The target is an HTH domain-containing protein from Providencia.

Target sequence, possibly a single domain: MLPTNRKYDRMAMRLSALITRLMAGESLVLSCLAQEFNVSERTLQRDLRERLAYLGVEGRQGCYRLPINTLKAYRDKKMFLPL

Starting antibody Fv, with each chain numbered sequentially: VH: QVQLPESGPRLVKPSETLSLTCSVSGESISPGNPLWTWIRQHPGKGLEWIGNIFFIGAAYYSPSLKTRLTISIDTSKNQFYLRLNSATAADTAVYYCARLGYTEIGGITFDAGIDVWGQGTTVTVSS VL: DIVMTQSPLSLPVTPGEPASISCRSSQSLLDSDGYSYLDWYLQKPGQSPQLLIYLASFRFSGVPDRFSGSGSGTYFTLKISRVEAEDVGVYYCMQSSHLPETFGQGTKVEIK

The two are predicted to dock like this:
Amino acid sequence: MLPTNRKYDRMAMRLSALITRLMAGESLVLSCLAQEFNVSERTLQRDLRERLAYLGVEGRQGCYRLPINTLKAYRDKKMFLPL
Amino acid sequence: QVQLPESGPRLVKPSETLSLTCSVSGESISPGNPLWTWIRQHPGKGLEWIGNIFFIGAAYYSPSLKTRLTISIDTSKNQFYLRLNSATAADTAVYYCARLGYTEIGGITFDAGIDVWGQGTTVTVSS
Amino acid sequence: DIVMTQSPLSLPVTPGEPASISCRSSQSLLDSDGYSYLDWYLQKPGQSPQLLIYLASFRFSGVPDRFSGSGSGTYFTLKISRVEAEDVGVYYCMQSSHLPETFGQGTKVEIK
């Protein structure tokens, strides 16, 4: 019988995927990601605005991205990810 | 059983910093927990949400308090904290720490209600 | 900020009879996922609040089935089918569809 930590594993994988796509310069469409991750759009909004608030993601109406100056700062190693 | 005792000074002088600790017992602060929360209740008034924090230290604050507010977390001590600068009499309240829970409906995970509350600690801001 | 308005603010009840509390929001709480992020909490005398209902209509674990929630969008109702003495206290609605989260002003339920 497997451990009951499946919510932890799914959350960690989801957050990692969001970070990876944002750092690649992707604009995140929450309705599509909600279907991909089997979470509500509200959960994804909390991911981006609260759980990953340090990233500085901007967006409205279900579409979110890193601002170009923020992305450049990460790519130039002038900012570091806490994860 | 998860418990969330609050602690800190019960009397704070005006202009000083209100500081509280929530000690989490019965579970570890970990990636599996959605968010940890501070809420307060003013005398003769209702409940007010203060802010949320995630285990990595990412916090989101009530806009009305944001300029004076810091919420922080220490996973090695299994605690999270409230610091409210420049206290005034309007900050007199019962302060609760709490947990925002999960639910699943039809295989979909939702952030759901505040499912665990501390017992509350009264803080009075007075000369 | 979303204003949550409860009615009535005071509700004297007789044990065994039904009770109803309403909660209105200044903006729709309906999300694109089809749910309204509206919770109901009970704060019994001298206690911390406890969750009763989440997502407008789902009973939290251990909450008696005499409690039911309904509504969507801007108007929500908590019903107690048969009030018991242990149901006294202050009932709060809370929305989390929009940041910042906001509570209603509370409804005090007491035995008359």

All structures and effects reported here were computed rather than measured.

## Mutant 1: heavy Gly32 to Asp

Changing heavy Gly32 to Asp lowered predicted binding relative to the starting design. This CDR-H1 glycine had only grazed target Tyr8, and the mutant could not be placed reliably on the target. Glycine allows backbone shapes that other residues resist, so the loop may have been strained. The starting sequence remained the working design.

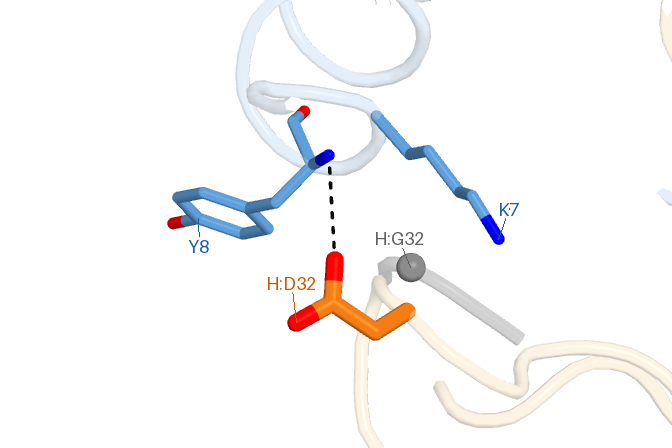
Heavy Gly32 to Asp beside target Lys7 and Tyr8, with the old side chain gray, the new one orange and target residues blue. Throughout, dashed lines are the polar contacts of just the one model drawn; the description keeps to bonds found in a majority of the models.

## Mutant 2: heavy Phe54 to Tyr and Ala59 to Lys

Together, heavy Phe54 to Tyr and Ala59 to Lys pushed predicted binding downward. In CDR-H2, Phe54 had rested against target Met11, Leu15 and Arg51, while Ala59 had brushed target Ala53. The mutant's position was uncertain. A hydroxyl may have suited that largely nonpolar patch poorly, or the lysine may have been unwelcome near an arginine-rich surface. Neither mutation was kept.

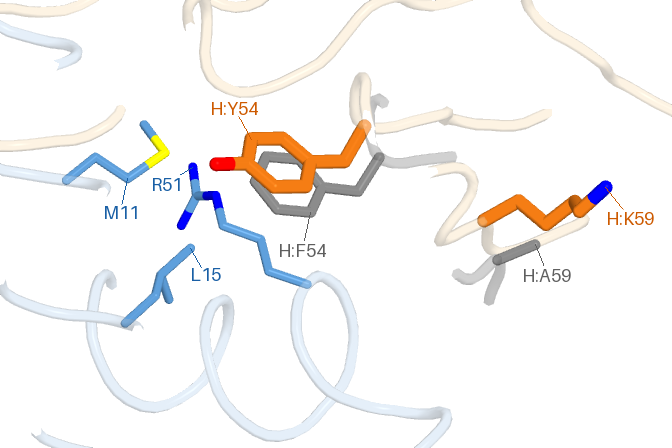
Heavy Phe54 to Tyr and Ala59 to Lys, with target Met11, Leu15 and Arg51.

## Mutant 3: heavy Ile108 to Tyr and Asp111 to Trp

The mutant combining heavy Ile108 to Tyr with Asp111 to Trp showed a loss in computed affinity. In CDR-H3, Ile108 had lain against target Asn38 and Val39. Asp111 had formed salt bridges with target Arg46 and Arg51 and a backbone hydrogen bond to Thr43. No dependable complex emerged. Removing an acid from between two arginines was a plausible cause, although the added bulk at 108 could also have contributed.

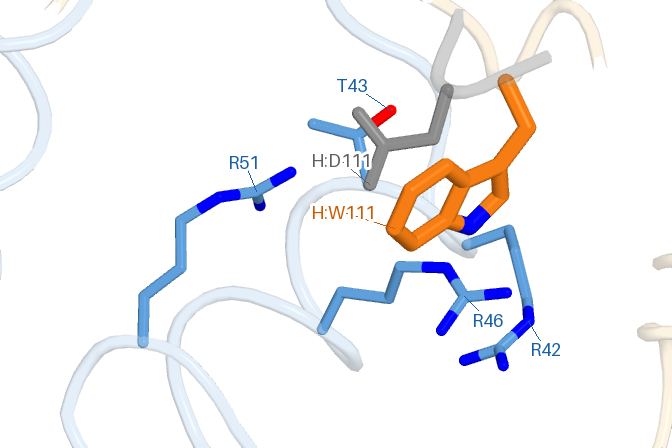
Heavy Asp111 to Trp, laid onto the earlier pose, with target Arg42, Thr43, Arg46 and Arg51.

## Mutant 4: heavy Phe110 to Leu

Heavy Phe110 to Leu was predicted to be worse than the working design. The CDR-H3 ring had sat against Ser40 in a target loop, and the leucine mutant lacked a well-defined binding arrangement. Because both residues are hydrophobic, the ring's size or flat shape probably mattered, either at Ser40 or in supporting CDR-H3.

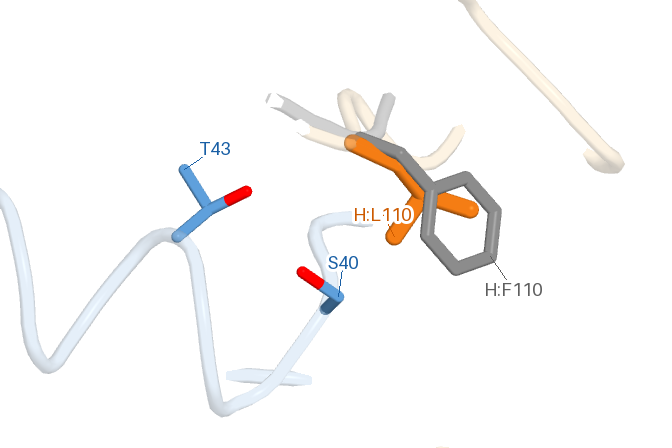
Heavy Phe110 to Leu, laid onto the earlier pose, with target Ser40 and Thr43.

## Mutant 5: heavy Ile56 to Ser

For heavy Ile56 to Ser, the modelled result was a loss of binding relative to the working design. This CDR-H2 isoleucine had contacted target Tyr54 and Leu83, whereas the mutant's contacts could not be established. A small, polar serine would be expected to cover those hydrophobic side chains poorly.

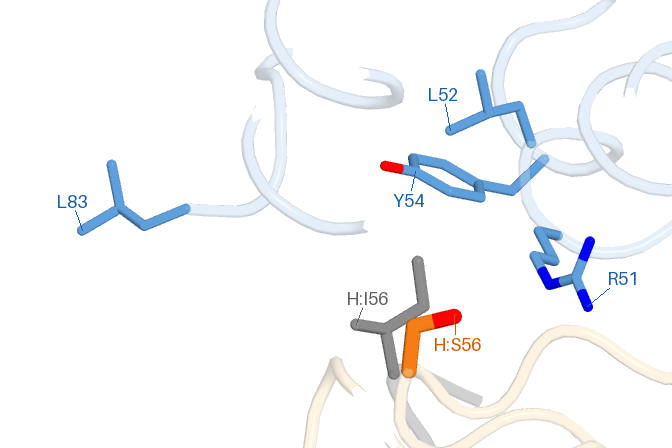
Heavy Ile56 to Ser, with target Arg51, Leu52, Tyr54 and Leu83.

## Mutant 6: heavy Ile56 to Phe and Ala58 to Glu

The mutant with heavy Ile56 to Phe and Ala58 to Glu was predicted to bind less strongly. Ile56 had met target Tyr54 and Leu83, and Ala58 had lain at the margin of target Glu50, Arg51, Ala53 and Tyr54. No trustworthy placement was obtained. The larger ring may have crowded its site, or the new glutamate may have repelled Glu50. The working design was still the starting sequence.

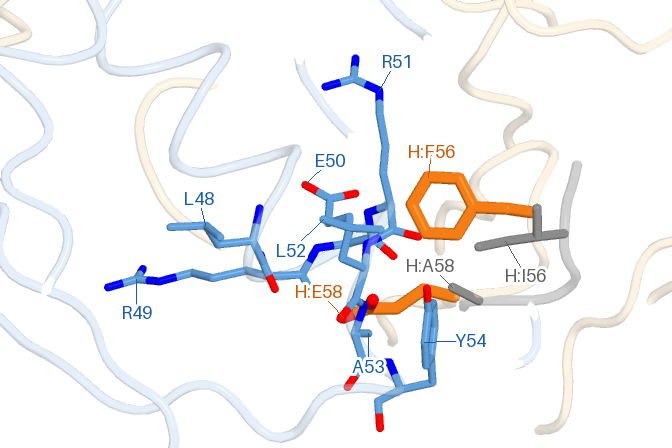
Heavy Ile56 to Phe and Ala58 to Glu, laid onto the earlier pose, with target Glu50, Arg51, Ala53 and Tyr54.

## Mutant 7: heavy Thr109 to Glu

Changing heavy Thr109 to Glu raised predicted binding. This CDR-H3 position kept its backbone-to-backbone hydrogen bonds with target Asn38 and Ser40, and the longer side chain added contact with Val39. It also brought a negative charge toward target Lys7 and Arg10, which plausibly helped, although no salt bridge was evident in this model. The mutant became the working design.

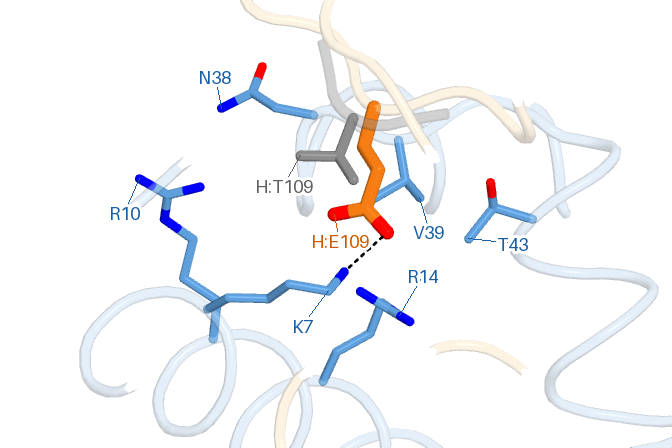
Heavy Thr109 to Glu, with target Lys7, Arg10, Asn38 and Val39.

## Mutant 8: heavy Gly32 to Asp

On the Glu109 background, heavy Gly32 to Asp drove predicted binding sharply downward. The glycine had made only slight contact with target Lys7 and Tyr8, and the mutant could not be positioned with confidence. Such light contacts did not explain so large a loss, which suggested an effect on the shape of CDR-H1. Glycine was retained.

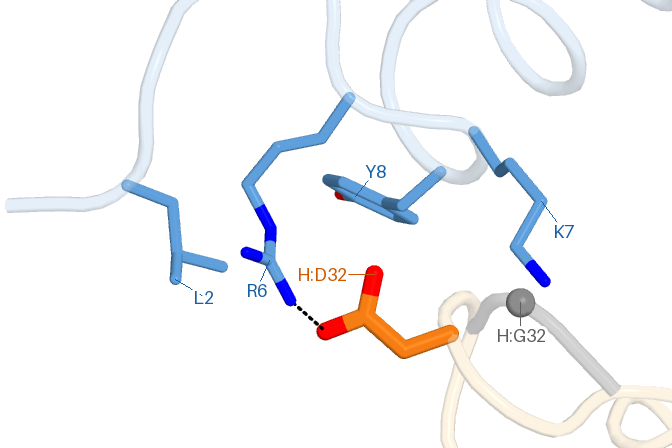
Heavy Gly32 to Asp, with target Leu2, Arg6, Lys7 and Tyr8.

## Mutant 9: heavy Gly32 to Asp and Pro34 to Trp

Pairing heavy Gly32 to Asp with Pro34 to Trp gave essentially no change in computed affinity. Asp32 skimmed target Tyr8 and Met11, where glycine had skimmed Lys7 and Tyr8. Trp34 lost the backbone hydrogen bond that proline had made to target Arg51 and found no consistent partner. The tryptophan therefore offset the cost of Asp32 without a steady contact of its own, perhaps because removing proline let the loop adjust. The pair was not adopted.

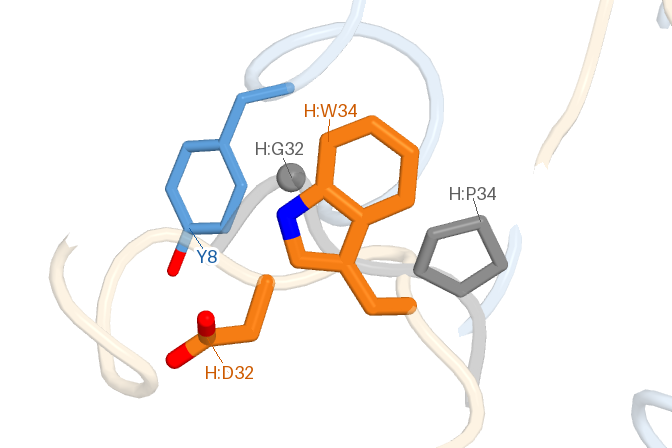
Heavy Gly32 to Asp and Pro34 to Trp near target Tyr8, with the old binder laid onto the new pose.

## Mutant 10: heavy Pro31 to Asn

Heavy Pro31 to Asn made no clear difference to predicted binding. The asparagine preserved proline's contact with target Tyr8 and added backbone and side-chain hydrogen bonds to it. Heavy Asn33 also gained a hydrogen bond to target Arg14. These bonds may only have repaid the cost of displacing water and loosening the loop. Pro31 stayed.

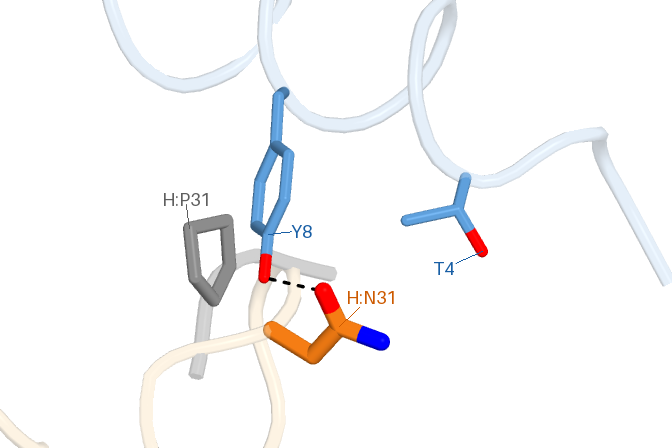
Heavy Pro31 to Asn, with target Thr4 and Tyr8.

## Mutant 11: heavy Tyr60 to Asn

For heavy Tyr60 to Asn, the modelled result was a gain in binding over the working design. The CDR-H2 tyrosine had simply leaned on target Glu50. Asparagine kept that contact and added a hydrogen bond to the Glu50 backbone, while the bond from light Tyr37 to target Ser40 disappeared. The short amide probably fitted this part of the helix better than the ring. Asn60 joined Glu109 in the working design.

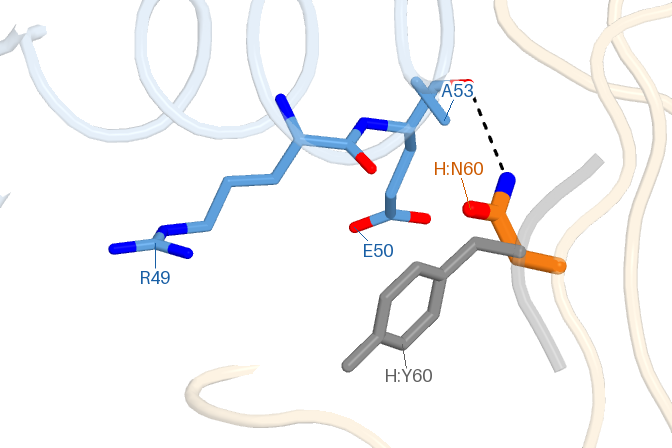
Heavy Tyr60 to Asn, with target Arg49, Glu50 and Ala53.

## Mutant 12: heavy Asn33 to Ser and Glu109 to Asp

The mutant with heavy Asn33 to Ser and Glu109 to Asp was predicted to bind more strongly. Ser33 lightly touched target Tyr8 and Met11, where asparagine had had no lasting contact. In the working design, Glu109 had by then formed salt bridges with target Lys7 and Arg10. The shorter Asp109 kept the Arg10 bridge and the backbone bonds to Asn38 and Ser40, but gave up Lys7 and Val39.

Nearby, heavy Pro34 and Tyr102 settled against target Tyr8, and Tyr102 gained a backbone hydrogen bond to Lys7. Pro34 lost its bond to Arg51, and heavy Leu35 left Arg46 and Glu50. A closer fit to the helix bearing Tyr8 may have outweighed those losses, but neither mutation could be credited alone. Both were carried forward.

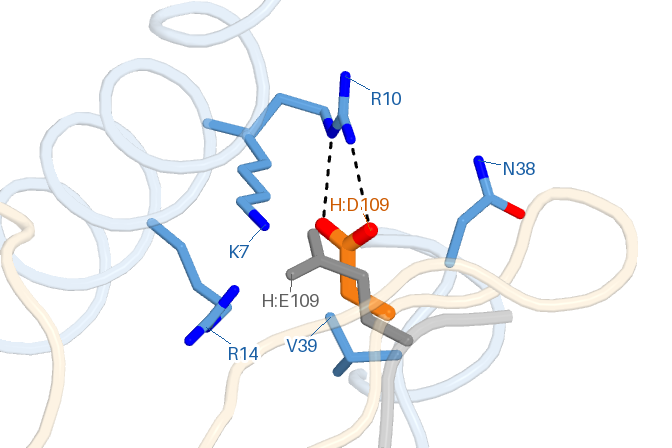
Heavy Glu109 to Asp, with target Lys7, Arg10, Asn38 and Val39.

## Mutant 13: heavy Gly32 to Asp

With Ser33 in place, heavy Gly32 to Asp reduced predicted binding. Aspartate pressed against target Tyr8 and Met11, which glycine had only approached, and heavy Asp109 gained contact with Val39. However, heavy Pro34 lost Tyr8, Phe54 lost Met11, and Tyr102 lost its bond to Lys7. The new side chain appeared to displace more useful neighbors and was not kept.

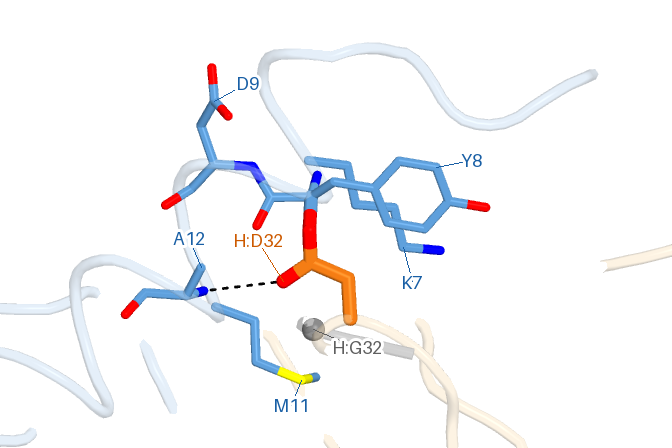
Heavy Gly32 to Asp, with target Lys7, Tyr8, Asp9, Met11 and Ala12.

## Mutant 14: light Ser32 to Tyr

Light Ser32 to Tyr pushed predicted binding far downward. This CDR-L1 serine had hydrogen-bonded to target Glu41, and the mutant had no reliable binding geometry. Tyrosine also carries a hydroxyl, but at the end of a large ring that probably could not fit the same space. Serine was retained.

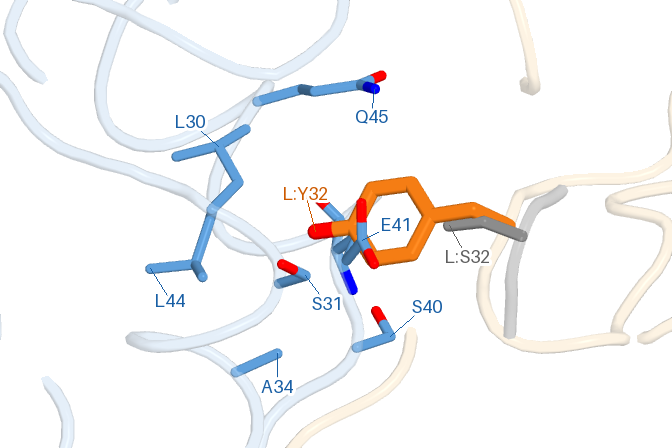
Light Ser32 to Tyr, laid onto the earlier pose, with target Ser40, Glu41, Leu44 and Gln45.

## Mutant 15: heavy Asp109 to Tyr and light Ser97 to Arg

Heavy Asp109 to Tyr combined with light Ser97 to Arg gave a loss in computed affinity. Tyr109 kept the backbone bonds and reached target Val39 and Thr43, but forfeited the Arg10 salt bridge. In CDR-L3, Arg97 preserved the backbone bond to target Arg42 and added a hydrogen bond to Gln45, while placing a like charge beside Arg42.

Heavy Leu35 and Asp111 gained contacts with target Glu50 and Thr43, respectively, but heavy Pro34 and Tyr102 lost Tyr8, and Tyr102 lost its bond to Lys7. Both mutations made the binder more positive against a basic surface, so either could have been responsible. Neither was adopted.

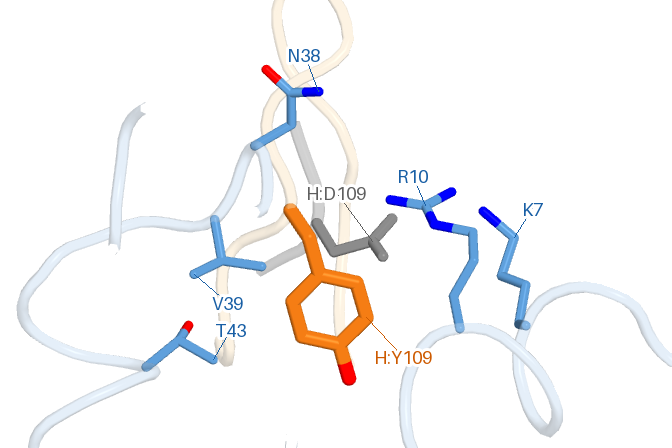
Heavy Asp109 to Tyr, with target Lys7, Arg10, Val39 and Thr43.

## Mutant 16: heavy Gly32 to Ile and Phe54 to Gln

Heavy Gly32 to Ile with Phe54 to Gln was predicted to be much worse than the working design. Ile32 lay against target Tyr8 and Ala12, replacing glycine's faint contacts with Tyr8 and Met11. Gln54 still met target Arg51 but no longer covered Met11 or Leu15. Heavy Leu35 and Asp109 picked up target Arg46 and Val39, respectively. Uncovering the hydrophobic patch was a likely cost, although the branched residue at 32 may have shared the blame. Both mutations were dropped.

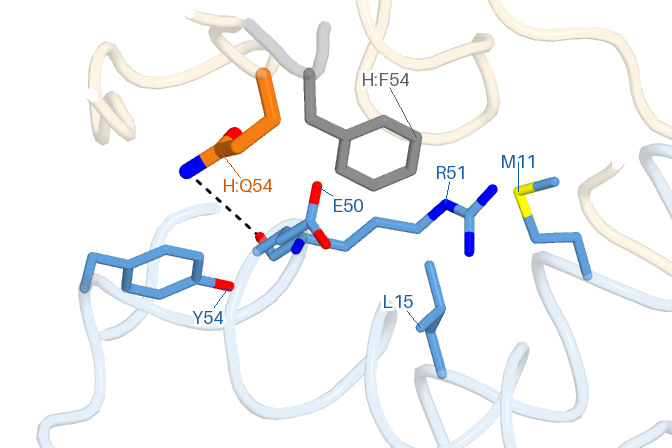
Heavy Phe54 to Gln, with target Met11, Leu15 and Arg51.

## Mutant 17: heavy Ile108 to Val

For heavy Ile108 to Val, modelled binding was about level with the working design. Valine contacted target Asn38 and Val39 just as isoleucine had, suggesting that the extra carbon contributed little. Ile108 was retained.

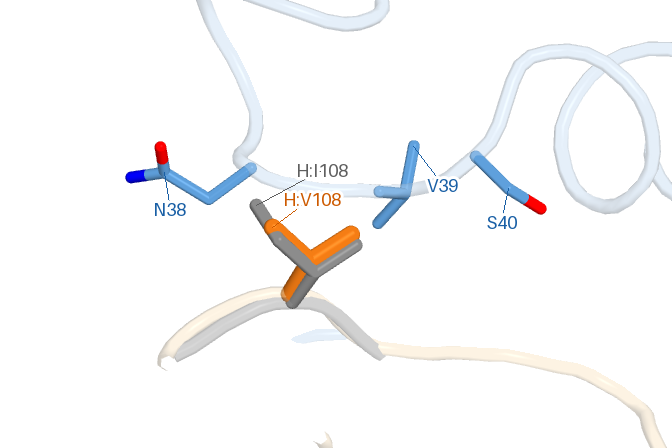
Heavy Ile108 to Val, with target Asn38, Val39 and Ser40.

## Final design and target preferences

The best design was mutant 12, which carried heavy Asn33 to Ser, Tyr60 to Asn and Thr109 to Asp, the last by way of Glu. Its predicted binding was far better than that of the starting design, and its interface was modelled with moderate confidence.

Final sequence: VH: QVQLPESGPRLVKPSETLSLTCSVSGESISPGSPLWTWIRQHPGKGLEWIGNIFFIGAANYSPSLKTRLTISIDTSKNQFYLRLNSATAADTAVYYCARLGYTEIGGIDFDAGIDVWGQGTTVTVSS VL: DIVMTQSPLSLPVTPGEPASISCRSSQSLLDSDGYSYLDWYLQKPGQSPQLLIYLASFRFSGVPDRFSGSGSGTYFTLKISRVEAEDVGVYYCMQSSHLPETFGQGTKVEIK

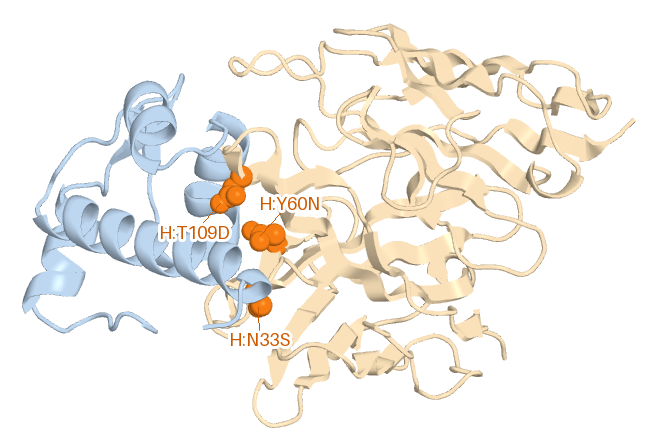
The final complex, with the target pale blue, the binder pale orange and side chains that differ from the start shown as orange spheres.

The predictions favored acidic residues facing the target's arginines. Heavy Glu104 and Asp109 paired with Arg10, heavy Asp111 with Arg51, and light Glu101 with Arg46, although only position 109 was changed in isolation. Its backbone also anchored CDR-H3 to the target loop at Asn38 and Ser40.

Hydrophobic side chains were favored at heavy 54, with Phe over target Met11 and Leu15, and at heavy 56, with Ile against Tyr54, Pro82 and Leu83. Heavy 110 preferred Phe to Leu, while 108 accepted Ile or Val. Small polar residues suited heavy 60, with Asn at the target Glu50 backbone, and light 32, with Ser at Glu41. Heavy Pro34 and Tyr102 met the helix bearing Tyr8, alongside Gly32 and Ser33.

The predictions argued against replacing heavy Gly32 while Pro34 remained, against a bulky ring at light 32, and against serine at heavy 56. Less directly, the double mutants discouraged polar groups at heavy 54, removal of interface acids, and added positive charge near the target's arginines. Extra contacts alone did not ensure a predicted gain, particularly when they displaced existing ones.